Reading a nanobody interface on a bacterial S4 domain

The target was a bacterial RNA-binding S4 domain-containing protein: MSGRKLQQLDFALRGEFITLDALLKATGLADSGGAAKQLIQSGQVQVDGREELRRGAKLRAGQVVAVSGARVRLLAAEGAGSA

The starting binder was a nanobody (VHH): DVQLVESGGGLVQAGGSLRLSCAASGFTSSNGFGYWGRQAPGKGREWVSGIIDEPGDIAYASSVKGRFTISRDNAKNTLYLQMNNLKPEDTALYYCARGKDPSNHDDKPYWGQGTQVTVSS

Predicted starting complex, target first:
Amino acid sequence: MSGRKLQQLDFALRGEFITLDALLKATGLADSGGAAKQLIQSGQVQVDGREELRRGAKLRAGQVVAVSGARVRLLAAEGAGSA
Amino acid sequence: DVQLVESGGGLVQAGGSLRLSCAASGFTSSNGFGYWGRQAPGKGREWVSGIIDEPGDIAYASSVKGRFTISRDNAKNTLYLQMNNLKPEDTALYYCARGKDPSNHDDKPYWGQGTQVTVSS
Repeated sequence: MSGRKLQQLDFALRGEFITLDALLKATGLADSGGAAKQLIQSGQVQVDGREELRRGAKLRAGQVVAVSGARVRLLAAEGAGSA
Repeated sequence: DVQLVESGGGLVQAGGSLRLSCAASGFTSSNGFGYWGRQAPGKGREWVSGIIDEPGDIAYASSVKGRFTISRDNAKNTLYLQMNNLKPEDTALYYCARGKDPSNHDDKPYWGQGTQVTVSS
């Protein structure tokens, strides 16, 4: 019996936050701004287990975003110093 | 006309490294985001790694984190994926996607044709 893999993504924030709609577009979970808006406003996105309806919601390190088929963990970026 | 051209794929032994490039032409604004995906035979597409132009946030699928590094050169309009410690399960067609966010009707990502990566044990 094999388990199906849920797509798990680790998103490292360099700034203080990312907005929910930007996160969905950048991870391909929504392929347009309009698609992101529809997903969010129809209640299909959860942040930390709670429904989030605001496309501009600010997401910070430590939070988890869930949407159909994917889970995104927001992490603090390690120092952004030299390569 | 936006065109994305991937390169850098090939056949490599397990434990090896490859660097993929995705050169964009005809893209007229700062990129809002870019990412790499892959498709193995008989499977759906998988998202691999992505980057956001501002402030440069980077994300990885958990299966590649620590082994793959995404980067970009905005002056050359090119997205890179450095792949280290490759495993046979990394075998796939790798493709890039680029998108901007100027309006709803222009907000679909553009896709390249892909470059094949084959990892032998």

The site joined a target strand, Q7 to L13, to the helix bearing A22, K25 and A26, and continued toward G33 and G34. Binder I58, Y60 and S62 paired backbone to backbone with target A12, D10 and Q8. Binder I52, D57 and A59 gathered around target F11, while binder F33, Y35 and W47 covered target K25 to G28.

Everything said here about structures and binding comes from computed predictions, with nothing measured. Numbering is sequential along each chain and follows no antibody scheme. Each round mutated the incumbent, the best binder up to that point.

Round 1 tried N104L/D107Y in CDR3, where N104 grazed target G33 and G34, and D107 grazed target K25 and D31 to G33. Predicted binding was greatly reduced, and no reliable pose emerged. Larger, greasier side chains may have suited this polar edge poorly, though neither was tested alone.

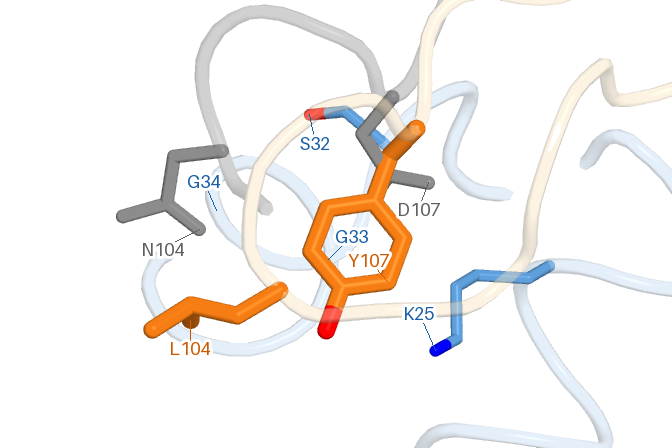
N104L/D107Y is overlaid on the earlier pose near target K25, S32, G33 and G34, with old side chains gray, new ones orange and target residues blue. Each close-up shows one of several predicted models, with close polar atoms joined by dashes; a bond that most other predictions lack is treated as absent in the text.

Round 2 made G56D/I58F in CDR2. G56 lightly touched target R14, and I58 paired with the backbone of target A12. The result was a large reduction in predicted binding, with the placement uncertain. Losing glycine's flexibility or adding a bulky ring could have disturbed the strand pairing.

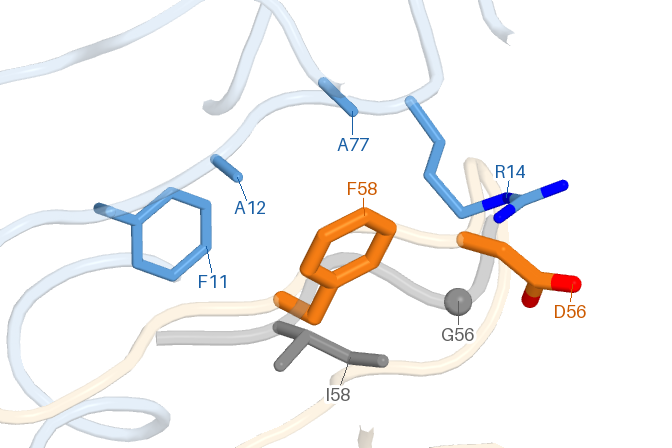
G56D/I58F is shown with target F11, A12 and R14.

Round 3 combined I52V/D57N in CDR2. I52 lay against target F11, I18 and A26, while D57 contacted target F11 and L13 and hydrogen-bonded to the R14 backbone. Predicted binding was reduced, and the pose was unresolved. Even these conservative changes removed a methyl group and a charge, either of which may have mattered.

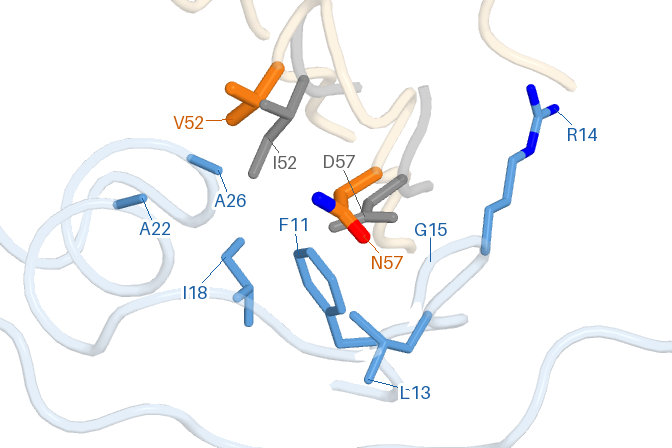
I52V/D57N appears among target F11, L13, R14, I18 and A26.

Round 4 tested D57S alone, replacing the aspartate beside target F11, L13 and R14. This reduced predicted binding and gave no dependable pose. Serine was perhaps too small to fill the same space.

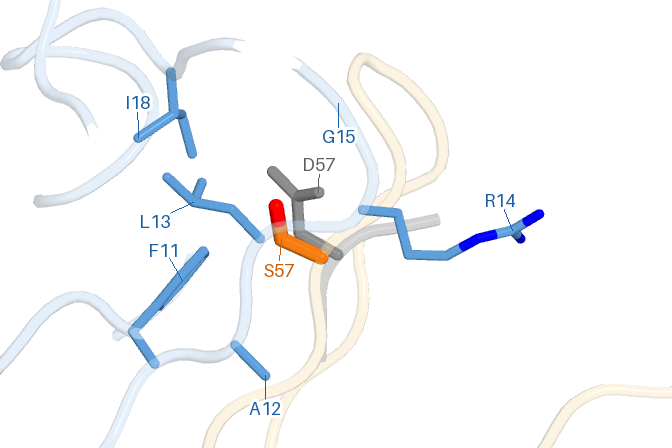
D57S is drawn beside target F11, L13 and R14.

Round 5 introduced P102V/K108R in CDR3. P102 had no consistent target contact, and K108 only brushed target D31. Predicted binding improved greatly, and this variant became the incumbent. V102 rested on target A22 and its backbone hydrogen-bonded to target K25, whereas R108 merely skimmed target D31 and S32. Replacing rigid proline plausibly let the loop settle against the helix, although this round could not separate the two mutations.

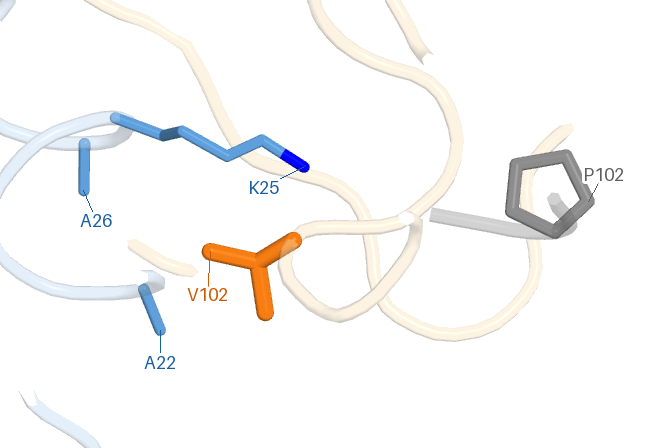
P102V is shown near target A22, K25 and A26, with the old binder laid onto the new pose.

Round 6 tried I52Y/I58L, changing the CDR2 isoleucine against target F11, I18 and A26 and the one paired with target A12. Predicted binding fell sharply, and the complex could not be modelled with confidence. Tyrosine may have crowded the hydrophobic patch, or leucine may have supported the strand less well than a beta-branched residue.

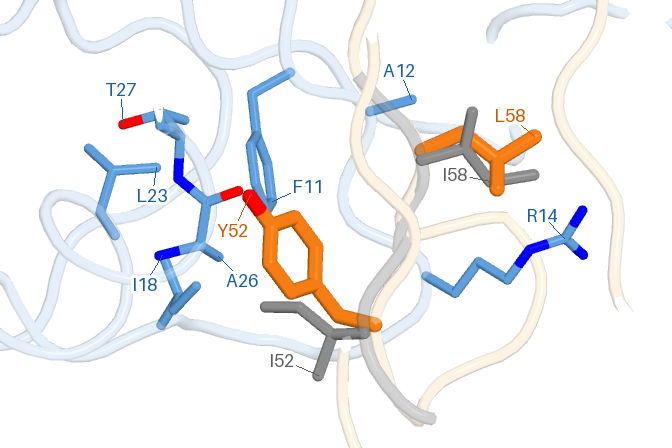
I52Y/I58L is overlaid on the earlier pose with target F11, A12, I18 and A26.

In round 7, D57Q replaced the aspartate bonded to the backbone of target R14. Predicted binding was much reduced, with no trustworthy pose. The longer, neutral glutamine probably could not reproduce that geometry.

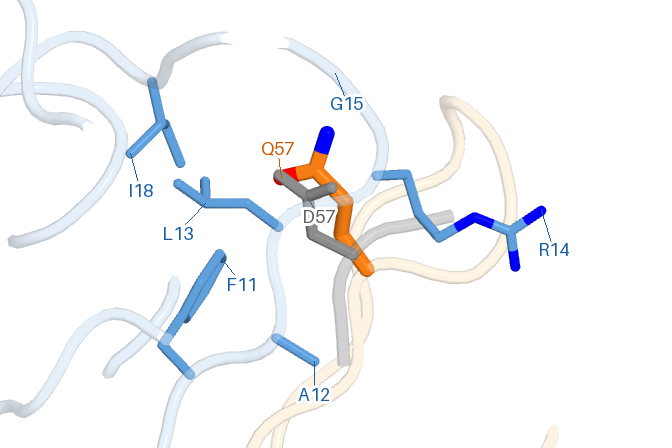
D57Q appears with target F11, L13 and R14.

Round 8 paired Y35L/I52L. Y35 in CDR1 covered target G28, and I52 met target F11, I18 and A26. A large drop in predicted binding followed, leaving the pose undetermined. A flat ring can lie close over glycine in a way leucine cannot, but the altered branching at binder position 52 might also have contributed.

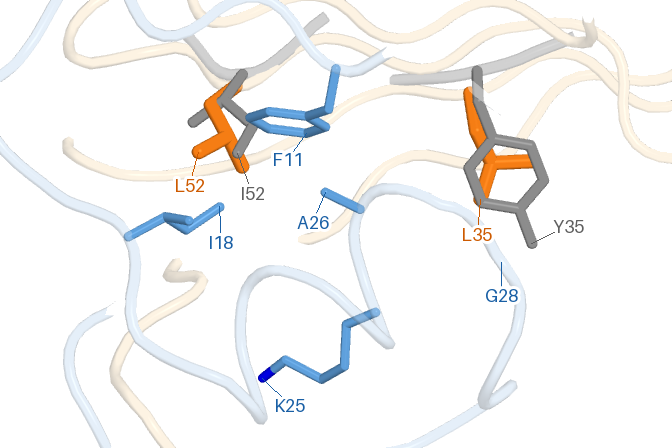
Y35L/I52L is drawn with target F11, I18, A26 and G28.

Round 9 made S103Y/N104S in CDR3. S103 grazed target K25, to which the N104 backbone was hydrogen-bonded. Predicted binding improved, and both mutations were carried forward. Y103 leaned on target A22, and S104 kept the backbone bond. Elsewhere, binder P55 gained a backbone hydrogen bond to target R14, and binder H105 settled on target G34. The new ring may have helped by covering alanine's nonpolar surface, though the credit belongs to the pair.

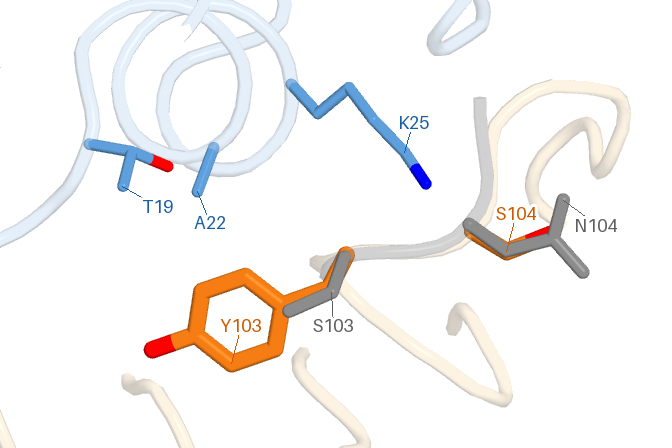
S103Y/N104S is shown beside target T19, A22 and K25.

Round 10 tested Y35H, exchanging the CDR1 ring that lay over target G28. Predicted binding was reduced. H35 made only glancing contact with target K25, A26 and G28, and binder P55 lost its bond to target R14. The smaller, more polar ring apparently covered this surface less well.

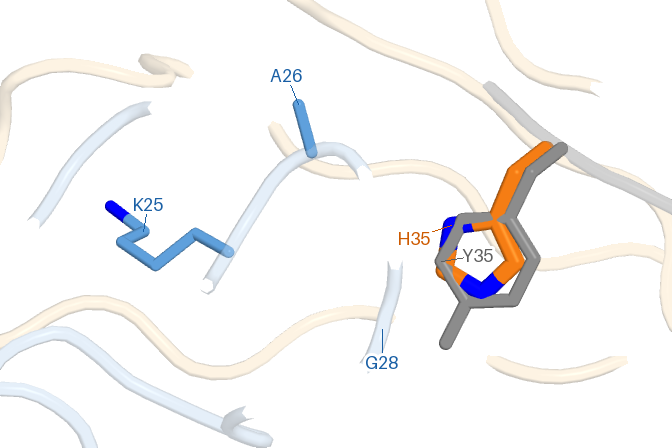
Y35H appears near target K25, A26 and G28.

Round 11 tried V102P/H105D in CDR3. V102 engaged target A22 and K25. H105 lay against target G33 and G34, made backbone bonds with both, and hydrogen-bonded to target R55. The pair reduced predicted binding. P102 kept the bond to target K25 but left A22, while D105 kept the backbone bond to target G33 and formed a salt bridge with target R55. That charge pair seemingly could not repay the lost packing.

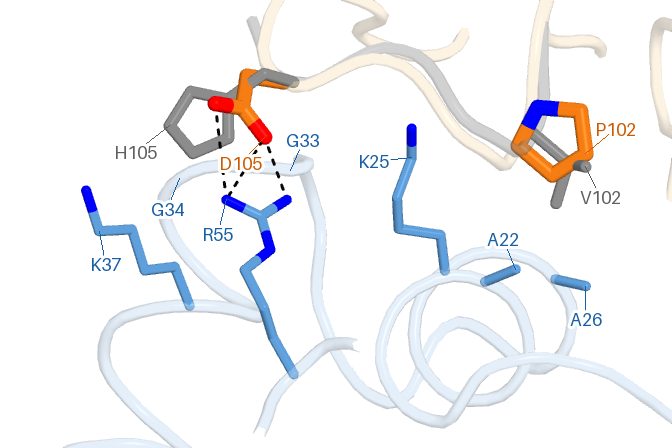
V102P/H105D is drawn with target A22, K25, G33, G34 and R55.

Round 12 combined A59Y/D101V. A59 in CDR2 sat on target F11, and the backbone of D101 in CDR3 bonded to target K25. Predicted binding dropped steeply, and no clear pose was found. Tyrosine may have been too large for alanine's place, or valine may have reshaped CDR3.

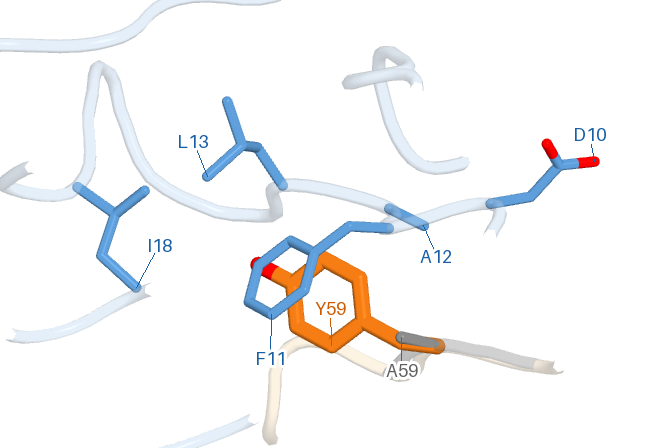
A59Y is overlaid on the earlier pose beside target D10, F11 and A12.

Round 13 made S104A, at a CDR3 residue whose backbone bonded to target K25. Predicted binding was improved, giving a new incumbent. A104 made the same bond, so the contacts did not explain the gain. Alanine may simply have favored the bound shape of the loop.

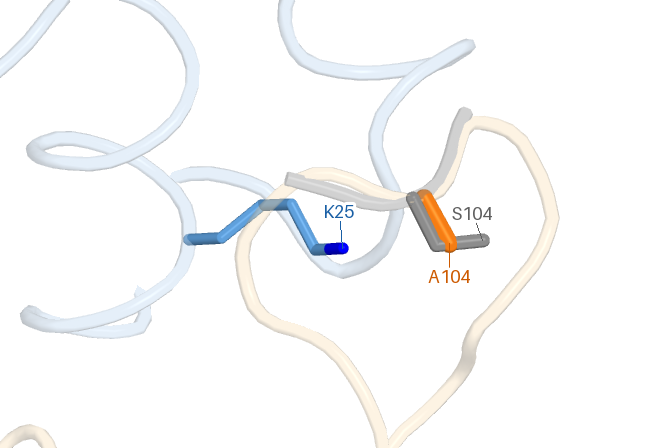
S104A is shown with target K25.

Round 14 applied D57S to this incumbent, in which D57 still met target F11, L13 and the R14 backbone. Predicted binding was again reduced. S57 retained the contact with target F11 and the hydrogen bond but no longer reached target L13, suggesting that the hydrogen bond was only part of aspartate's contribution.

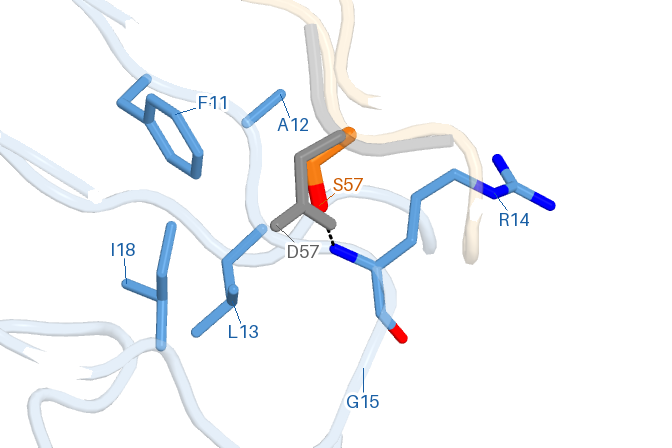
D57S appears among target F11, L13, R14 and G15.

Round 15 tried D57L/D101Y, replacing the aspartates that bonded to target R14 and, through the binder backbone, to target K25. Predicted binding was strongly reduced, without a credible pose. Leucine's side chain cannot hydrogen-bond, which offers one explanation, but the tyrosine could also have been costly.

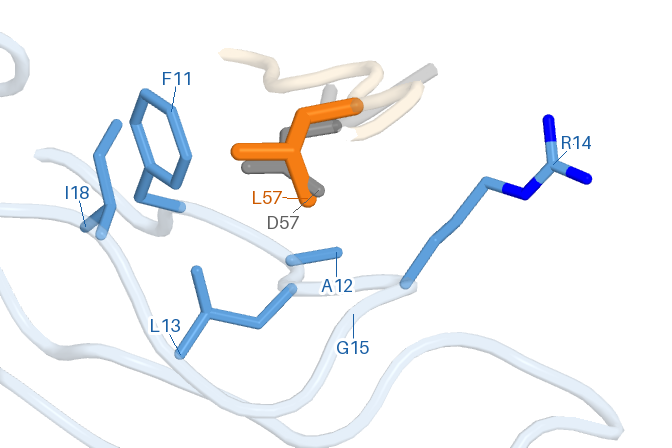
D57L is drawn near target F11, L13 and R14.

Round 16 isolated V102P, changing the valine that touched target A22 and bonded to target K25. The reduction in predicted binding was large. P102 kept both contacts and binder Y103 reached target T19, but binder H105 lost its packing against target G33 and G34. Proline's cost therefore seemed to lie in the shape of the wider loop, which supports a role for valine in round 5.

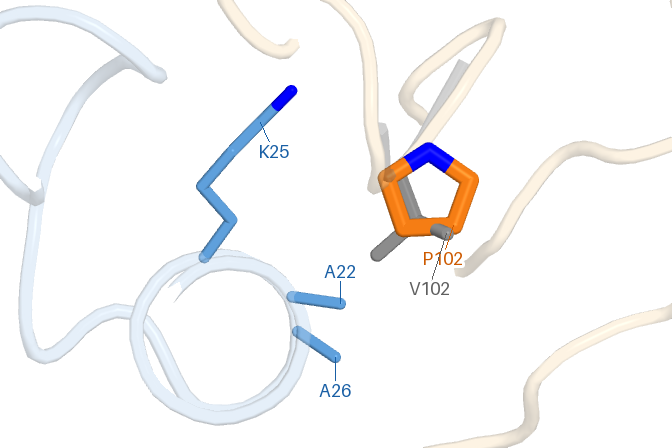
V102P is shown beside target A22, K25 and A26.

In round 17, D57Y replaced the CDR2 aspartate lying against target F11 and L13 and bonded to target R14. Predicted binding fell greatly. Y57 spread over target F11, L13, R14, G15, F17 and I18 and bonded to the F17 backbone instead, while framework E46 of the binder lost contact with target Q7. Despite touching more surface, the ring may have shifted the binder out of its preferred position.

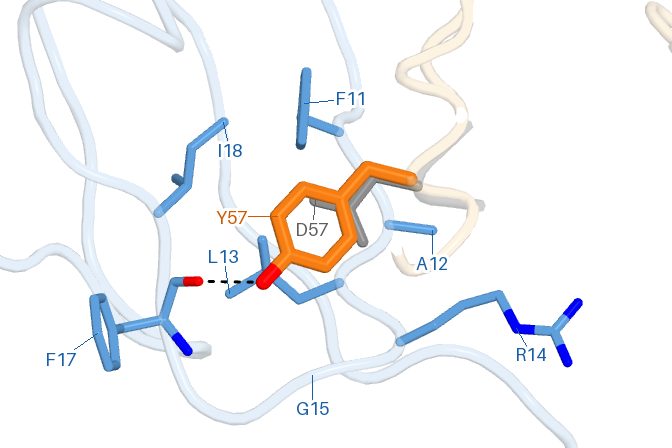
D57Y appears with target F11, L13, R14, G15, F17 and I18.

Round 18 made A59S/D101N, at the methyl group on target F11 and the residue whose backbone bonded to target K25. Predicted binding was severely reduced, and the placement became unreliable. A hydroxyl against phenylalanine or a lost charge in CDR3 could each have been responsible.

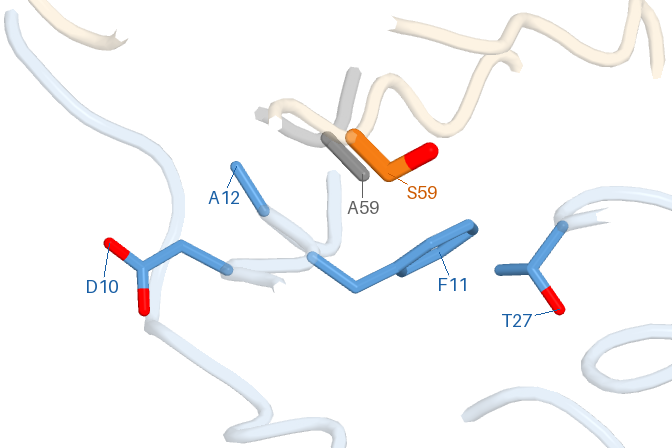
A59S is drawn beside target D10, F11, A12 and T27.

Round 19 tested D107H/P109Y in CDR3. D107 brushed target K25, D31 and S32, and P109 rested on target D31. Predicted binding was greatly reduced. H107 had no stable contact, and Y109 lay against target K25 and S32. Binder D101 lost its bond to target K25, and binder H105 lost its bond and packing with target G33, suggesting that the loop had been displaced.

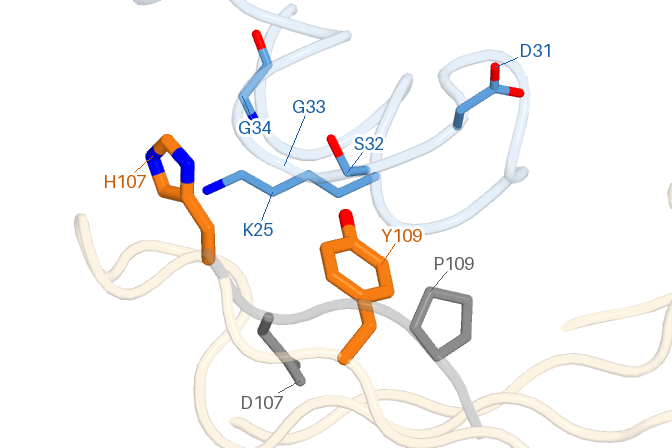
D107H/P109Y is shown with target K25, D31, S32 and G33.

The best design was the incumbent from round 13, carrying P102V/S103Y/N104A/K108R, with predicted binding greatly improved over the start and a confidently modelled interface: DVQLVESGGGLVQAGGSLRLSCAASGFTSSNGFGYWGRQAPGKGREWVSGIIDEPGDIAYASSVKGRFTISRDNAKNTLYLQMNNLKPEDTALYYCARGKDVYAHDDRPYWGQGTQVTVSS

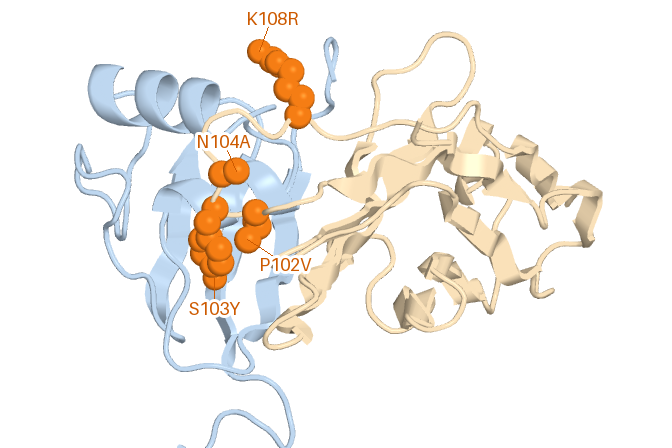
The whole final complex is shown with the target pale blue, the binder pale orange and side chains that differ from the start as orange spheres.

The predictions favor a binder that pairs with the target strand through the backbones of positions 58, 60 and 62 and surrounds target F11 with compact side chains. Aspartate at binder position 57 outperformed every replacement, and I52 and A59 appear worth keeping, although they were changed only in pairs. Tyrosine at binder position 35 suits target G28. Binder F33 and W47 add aromatic packing, and binder E46 and K65 form salt bridges with target K5 and D10, but none of these was varied.

In CDR3, the predictions favor a loop that offers its backbone to target K25, places valine at 102 and probably tyrosine at 103 against target A22, carries a small alanine at 104, and holds H105 against target G33 and G34. They argue against proline at 102, a smaller side chain at 35 and, less certainly, added bulk at 52, 59, 107 or 109. Extra contact or a new salt bridge brought no predicted benefit when existing contacts were lost in exchange.